Scientist: The target is a DUF4920 domain-containing protein from Marinifilaceae: MKYLSLLVLGLAFMSCNSTQSESKKQNTQQQVISQVKTAVLSIDQLMTVAADKVGQEVCFKGLVNHVCAHSGKRCILKNTEGNLSIRVEATGDLEGFNKEIAGNDLVVTGILREKRLATSEIDEWEMQVKEKHKTEEGGKHCSSEMANIKEMRDWMKANNKDYYAIYYVDGTDYEVVD

The starting minibinder is: MSKKGLKSKDGITLDEYKDSLSLIFGVDKFSEEISDYQTSIIREFVKVRGFDLTEKEFYEVFMEDEEED

Predicted complex (target, then binder):
């Protein structure tokens, strides 16, 4: 009822994978199974590894939420569930995004970047939320913003950082996926 | 006549700060994605950062112009 049988191996071999068969293990599948990086990450997977990949090239897939109306130099991709998104900037040889791609899946290649939100900035944000809470009936907005601030602080504690990291990608190429 | 080129004492322009705020609030287009509540918070951030804008000037900078040819 739960778990069905085995998953189909969806591992994509990297195009540069010219490796030969190496150690013969108990199972021939083991050659590329586990720790071999997929060529294309989901947004969920990207967020899981993002802290270790800042400044490195990443390749990932997402659904185009929209292309920015200004210049077309930015788009927002989201995961399948729609609860995670990531900004992609057009950089390098990539001049921009075609507005017609909204609603399509893209595979994006680019450099993972971070914007660091310092503790002092989060403290200022919290102070403003608390001040507005005093003058507005304790509405949903205050609770929602305080939850966001708590999530940022929890992330900083879990990662032993004195900043919160907001990830984005300097995109250098993309491909529309049918 | 745009205030986007104003610089804070830190050397950041208002346009650069707006871009930082767009990342922080997870938005691309402030006019469509930010609530009135969040807009008031952003106005305070802009003020605290040292940009002294009227409501009209804030609107002109943050509520983005139409795309041009």
């Amino acid at each position: 009822m739960k778990y069905l049988s085995l998953l189909v191996l969806g591992l994509a071999f990297m195009s540069c994978n010219s490796t030969q068969s190496e150690s013969k293990k108990q199972n021939t599948q083991q050659q590329v199974i586990s720790q071999v990086k997929t060529a294309v990450l989901s947004i969920d997977q990207l967020m899981t590894v993002a802290a270790d990949k800042v400044g490195q090239e990443v390749c990932f897939k997402g659904l185009v939420n929209h292309v920015c109306a200004h210049s077309g130099k930015r788009c927002i991709l989201k995961n399948t569930e729609g609860n995670l998104s990531i900004r992609v900037e057009a950089t390098g040889d990539l001049e921009g995004f075609n507005k017609e791609i909204a609603g399509n899946d893209l595979v994006v290649t680019g450099i993972l970047r971070e914007k660091r939100l310092a503790t002092s900035e989060i403290d200022e944000w919290e102070m403003q939320v608390k001040e507005k809470h005093k003058t507005e009936e304790g509405g949903k907005h205050c609770s929602s913003e305080m939850a966001n601030i708590k999530e940022m602080r929890d992330w900083m504690k879990a990662n032993n950082k004195d900043y919160y990291a907001i990830y984005y990608v300097d995109g250098t190429d993309y491909e529309v996926v049918d | 006549m745009s205030k986007k080129g104003l610089k804070s004492k830190d050397g950041i322009t208002l346009d650069e700060y707006k871009d930082s705020l767009s990342l922080i609030f997870g938005v691309d287009k402030f006019s469509e994605e930010i609530s009135d509540y969040q807009t008031s918070i952003i106005r305070e951030f802009v003020k605290v950062r040292g940009f002294d804008l009227t409501e009209k000037e804030f609107y002109e900078v943050f509520m983005e112009d139409e795309e041009e040819d």

All structures and binding effects here are inferred by computation rather than measured.

What does p.Gly26Asn/p.Phe45Leu do? The binder's loop residue Gly26 has no steady contact, while Phe45, in helix 2, rests against target Glu124 and Trp125.

Colleague: It ranks better and becomes the reference. Leu45 keeps both partners, and Asn26 grazes target Ser85. Binder Ile41, Val48 and Arg49 gain contacts along the target helix, including a salt bridge from Arg49 to Glu121. The smaller leucine may let the helices settle together, though either mutation could be responsible.

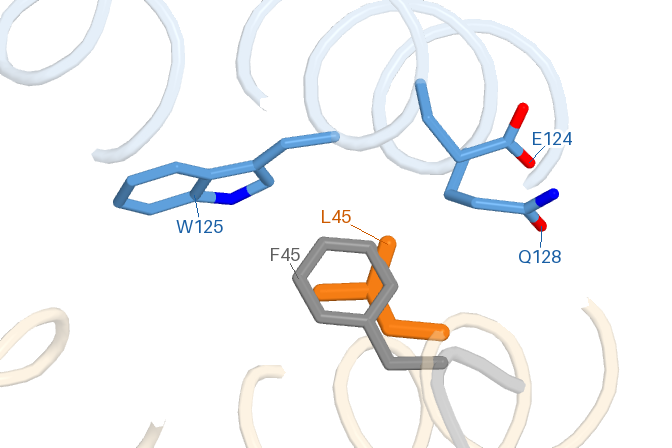
Here p.Phe45Leu appears with the old side chain gray, the new one orange, and target Glu124, Trp125 and Gln128 blue. Each close-up shows one of several predicted models, with close polar atoms joined by dashes; the text counts only contacts that most of the models share.

Scientist: And p.Asp19Glu/p.Glu67Asp? Asp19, in helix 1, forms salt bridges with target Arg74 and Arg87; loop residue Glu67 meets target His70.

Colleague: Predicted affinity falls. Glu19 bridges only to Arg74, and Asp67 loses His70. Both charges are preserved, so side-chain length probably matters.

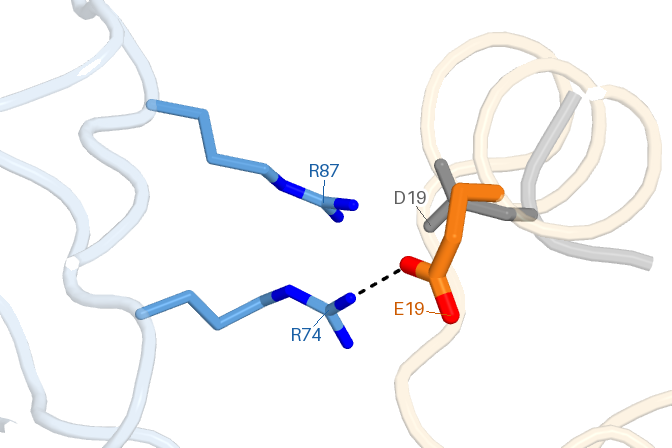
The mutation p.Asp19Glu beside target Arg74 and Arg87.

Scientist: What about p.Ser40Tyr/p.Asp69Tyr? Ser40, in helix 2, brushes target Lys132, and terminal Asp69 skims the target's His70 loop.

Colleague: This variant ranks worse than the reference. Tyr40 leans on Lys132 and Tyr69 only grazes His70, which leaves the decline unexplained.

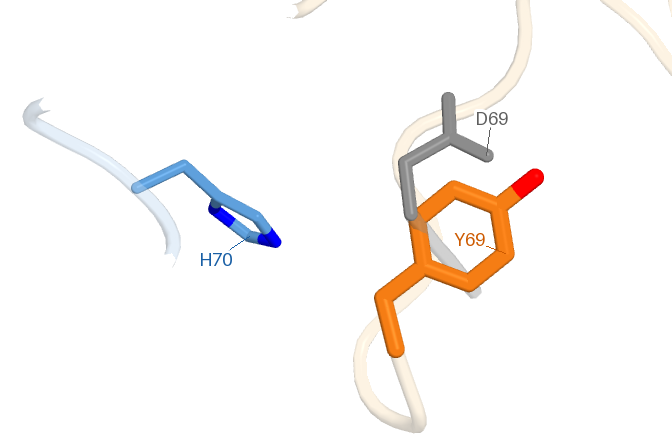
The mutation p.Asp69Tyr near target His70, with the old binder overlaid on the new pose.

Scientist: In the loops, Asn26 grazes target Ser85, and Glu67 makes a backbone hydrogen bond with target His70. How does p.Asn26Leu/p.Glu67Ile fare?

Colleague: Computed binding goes down. Leu26 reaches target Leu117 and Met152, but the binder shifts, Ile67 scarcely meets His70, and binder Asp19 loses its bridge to target Arg74. The added hydrophobic packing may not repay the lost polar contacts.

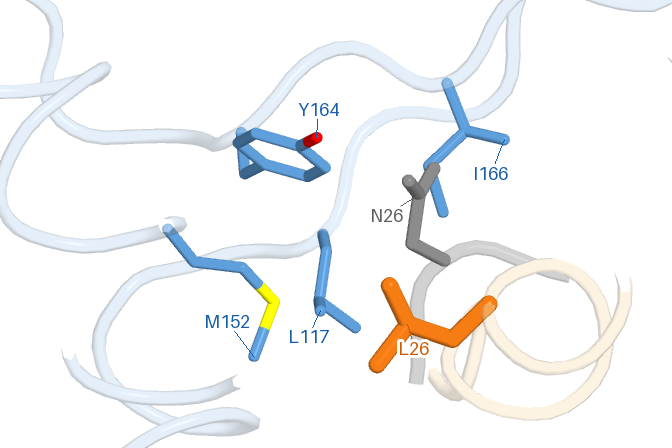
The mutation p.Asn26Leu near target Leu117 and Met152, with the old binder overlaid on the new pose.

Scientist: Take p.Leu23Tyr/p.Tyr37Lys. Leu23, in helix 1, nestles among target Arg87, Lys115, Ile166 and Tyr168. Tyr37, in helix 2, lies against target Lys132, Glu136, His141 and Glu145.

Colleague: That is predicted to destabilize the complex greatly, and no reliable binding arrangement emerges. Tyrosine may crowd the leucine's site, while lysine gives up a broad ring and may repel Lys132.

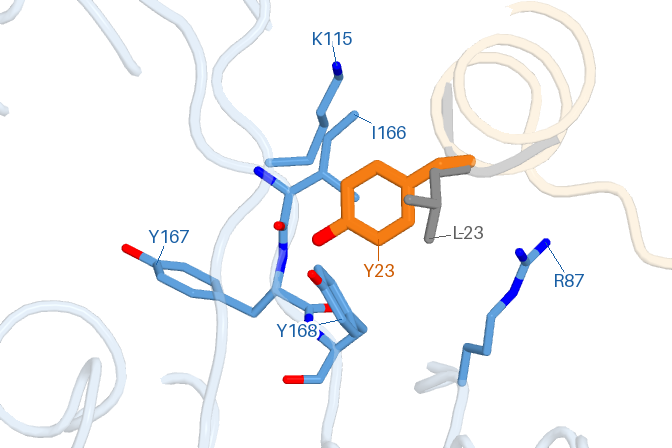
The mutation p.Leu23Tyr overlaid on the earlier pose, among target Arg87, Lys115, Ile166 and Tyr168.

Scientist: What of p.Tyr37Met/p.Glu68Val? It changes that same tyrosine and a tail residue that brushes target His70.

Colleague: Predicted affinity falls sharply. Met37 keeps target Lys132 and His141 but loses Glu136 and Glu145, and Val68 has no lasting contact. A flexible chain seems a poor substitute for the ring.

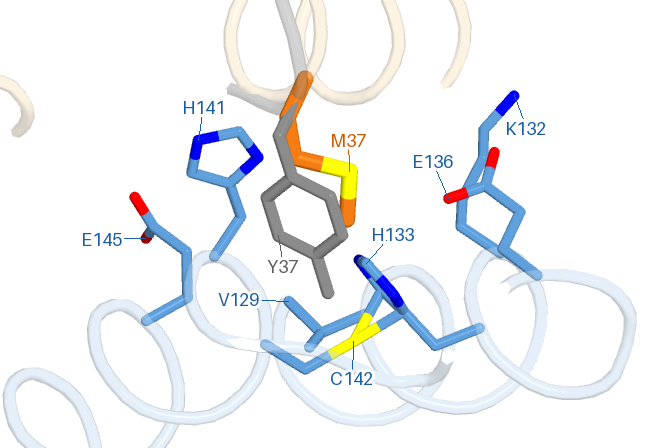
The mutation p.Tyr37Met among target Lys132, Glu136, His141 and Glu145.

Scientist: And p.Asn26Gly/p.Lys29Asn? These loop residues lightly touch target Ser85 and Ala69, respectively.

Colleague: It ranks far worse, and the binder cannot be placed with confidence. Such faint contacts don't explain that, though restoring glycine might loosen the loop.

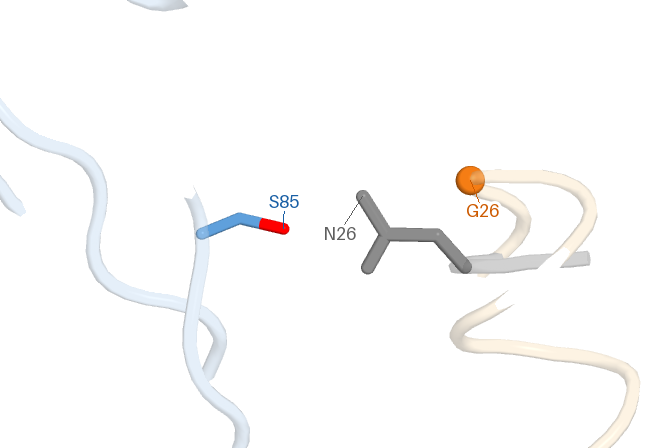
The mutation p.Asn26Gly beside target Ser85.

Scientist: How about p.Tyr37Leu/p.Gln38Lys? Tyr37 covers the target's Lys132 and His141 patch, and its helix neighbor Gln38 hydrogen-bonds to target Glu145.

Colleague: The pair is expected to reduce affinity greatly, with no trustworthy pose to inspect. Lysine could in principle pair with Glu145, but leucine may cover too little of the patch.

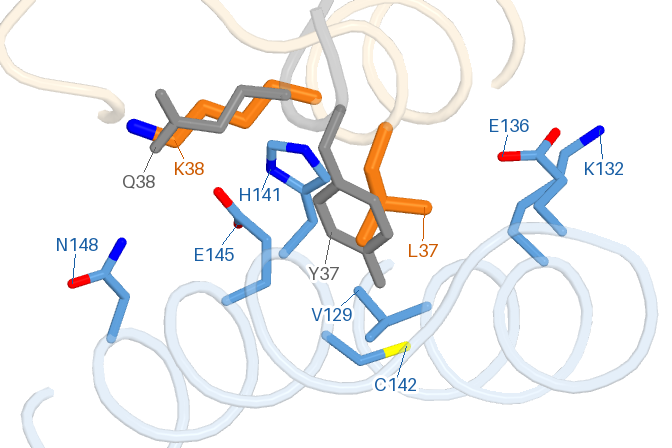
The mutations p.Tyr37Leu/p.Gln38Lys near target Lys132, His141 and Glu145.

Scientist: Consider p.Leu23Ile/p.Asp28Gln. Leu23 sits against target Ile166 and Tyr168; loop residue Asp28 hydrogen-bonds to target His66 and pairs with Arg74.

Colleague: Computed binding goes down steeply, leaving the new contacts uncertain. Glutamine lacks the charge for a salt bridge, and isoleucine's branching near the backbone may fit poorly. Either could account for it.

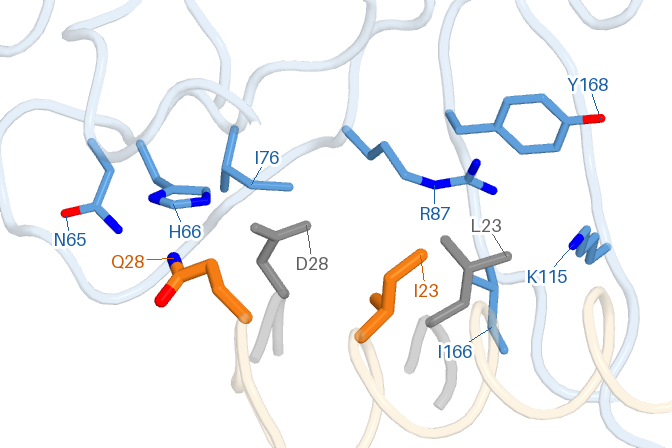
The mutations p.Leu23Ile/p.Asp28Gln near target His66, Arg87, Ile166 and Tyr168.

Scientist: What happens with p.Ile24Tyr/p.Tyr37Gln? Ile24, in helix 1, contacts target Leu117, Trp125 and Ile166, while Tyr37 occupies the Lys132 patch.

Colleague: This ranks far worse. Tyr24 retains those partners, whereas Gln37 merely skims target His133, His141 and Cys142. Lost packing at position 37 is the likelier cause.

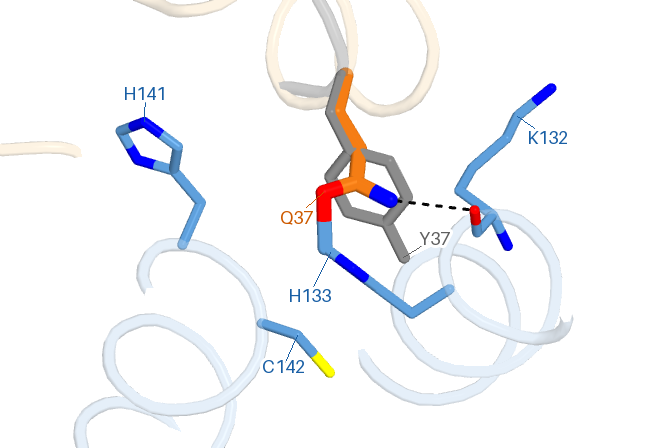
The mutation p.Tyr37Gln near target His133, His141 and Cys142, with the old binder overlaid on the new pose.

Scientist: And p.Ser22Ala/p.Tyr37Lys? Besides that tyrosine, it replaces a helix 1 serine that hydrogen-bonds to target Arg87.

Colleague: Predicted affinity falls a long way, and no dependable pose results. Alanine has no hydroxyl to offer Arg87, and losing the aromatic ring probably hurts too.

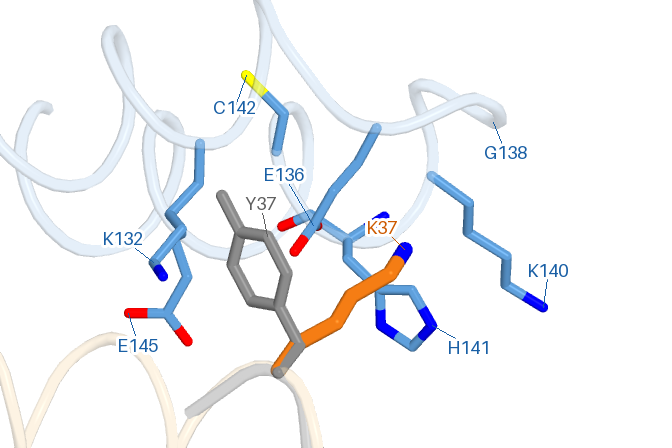
The mutation p.Tyr37Lys overlaid on the earlier pose, near target Lys132, His141 and Glu145.

Scientist: What about p.Lys4Leu/p.Glu44Lys? Loop residue Lys4 has no steady partner; Glu44, in helix 2, rests on target Gln128.

Colleague: It is predicted to stabilize the complex and becomes the reference. Lys44 contacts target Glu124 as well as Gln128, while Leu4 stays unengaged. The pose shifts: binder Tyr17 gains a hydrogen bond to target Glu121, and binder Gln38 loses its bond to Glu145. A positive charge plausibly suits this acidic target helix, though its effect isn't isolated.

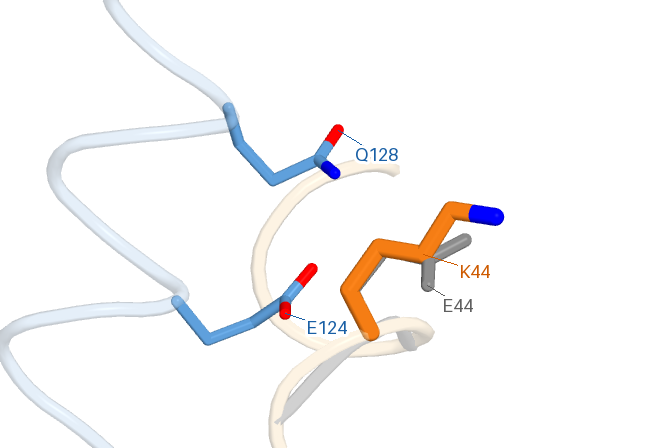
The mutation p.Glu44Lys beside target Glu124 and Gln128, with the old binder overlaid on the new pose.

Scientist: How does p.Ile24Val/p.Asp28Leu compare? Ile24 touches target Leu117, Trp125 and Ile166; Asp28 now meets target Cys68 and still pairs with Arg74.

Colleague: It ranks far worse. Val24 keeps its partners, but Leu28 moves to target Met152 as the binder shifts, and binder Tyr17 loses Glu121. Removing the Asp28 salt bridge is a likely cause.

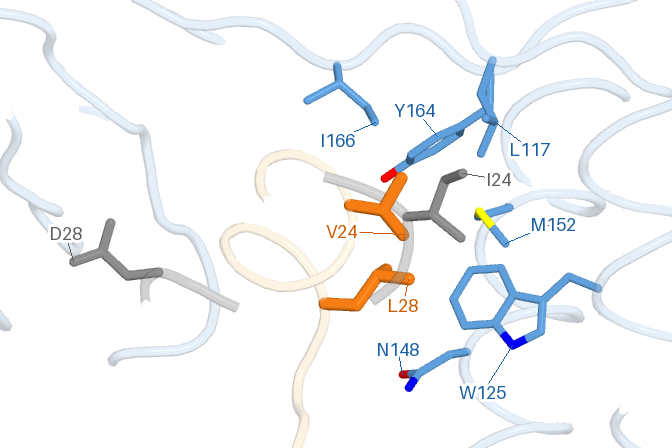
The mutations p.Ile24Val/p.Asp28Leu near target Trp125, Met152 and Ile166, with the old binder overlaid on the new pose.

Scientist: And p.Tyr17Asn/p.Tyr37Arg? Tyr17, in helix 1, bonds to target Glu121; Tyr37 lies against target Lys132, Gly138, His141 and Glu145.

Colleague: Computed binding goes down heavily, and the binder's placement is unresolved. Asparagine may be too short to reach Glu121, and arginine may sit badly beside Lys132.

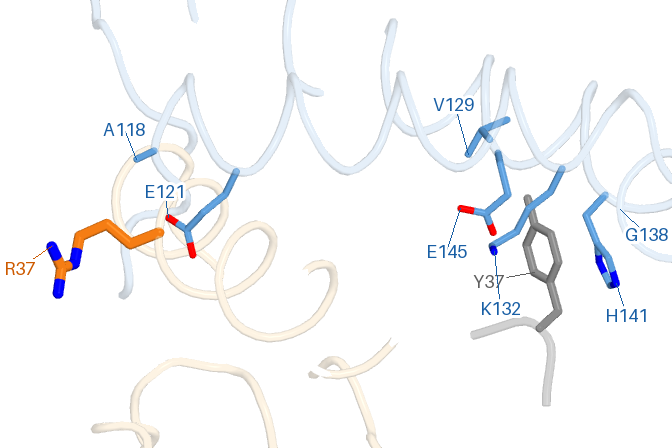
The mutation p.Tyr37Arg overlaid on the earlier pose, near target Lys132, His141 and Glu145.

Scientist: What does p.Ser20Val/p.Ile24Ala do? In helix 1, Ser20 touches target Lys115, and Ile24 meets target Leu117, Trp125 and Ile166.

Colleague: It is expected to enhance affinity, and both mutations are kept. Val20 stays against Lys115, while Ala24 retains only Trp125. Valine may suit the lysine's hydrocarbon stem, and alanine favors helices, but the contacts alone don't explain the gain.

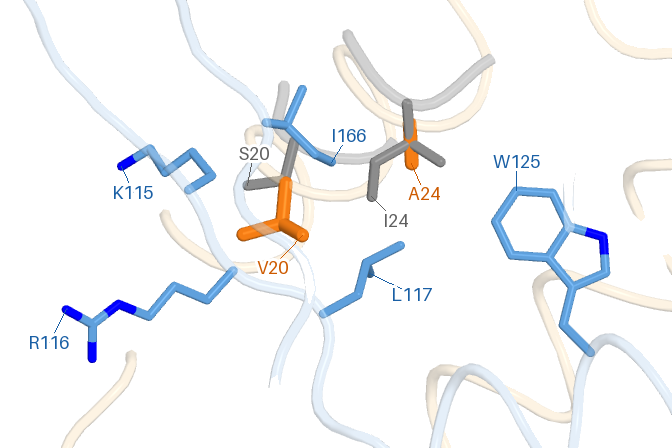
The mutations p.Ser20Val/p.Ile24Ala near target Lys115, Leu117, Trp125 and Ile166.

Scientist: Which design is best overall?

Colleague: The one carrying p.Lys4Leu/p.Ser20Val/p.Ile24Ala/p.Gly26Asn/p.Glu44Lys/p.Phe45Leu. It ranks far better than the start, with a confidently predicted interface: MSKLGLKSKDGITLDEYKDVLSLAFNVDKFSEEISDYQTSIIRKLVKVRGFDLTEKEFYEVFMEDEEED

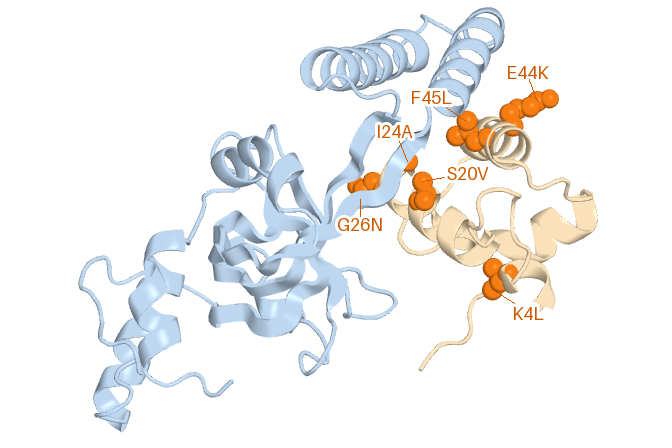
The final complex, with the target pale blue, the binder pale orange and the changed side chains as orange spheres.

Scientist: So what does this target want from a binder?

Colleague: On helix 1, the predictions favor Leu23 against target Ile166 and Tyr168, Ala24 and Phe25 against Trp125, and Val20 on Lys115. Hydroxyl-bearing Tyr17 and Ser22 supply hydrogen bonds to target Glu121 and Arg87. In the following loop, they favor an acidic Asp28 paired with target Arg74.

On helix 2, they favor Tyr37 against target Lys132 and His141, hydrophobic Ile41 and Leu45 around Trp125, and positive Lys44 and Arg49 facing Glu124 and Glu121.

They argue against nonaromatic residues at binder position 37, replacing Leu23 or neutralizing Asp28, and added hydrophobic contact is no guarantee of a gain. Since every variant pairs two mutations, each single-position preference remains an inference.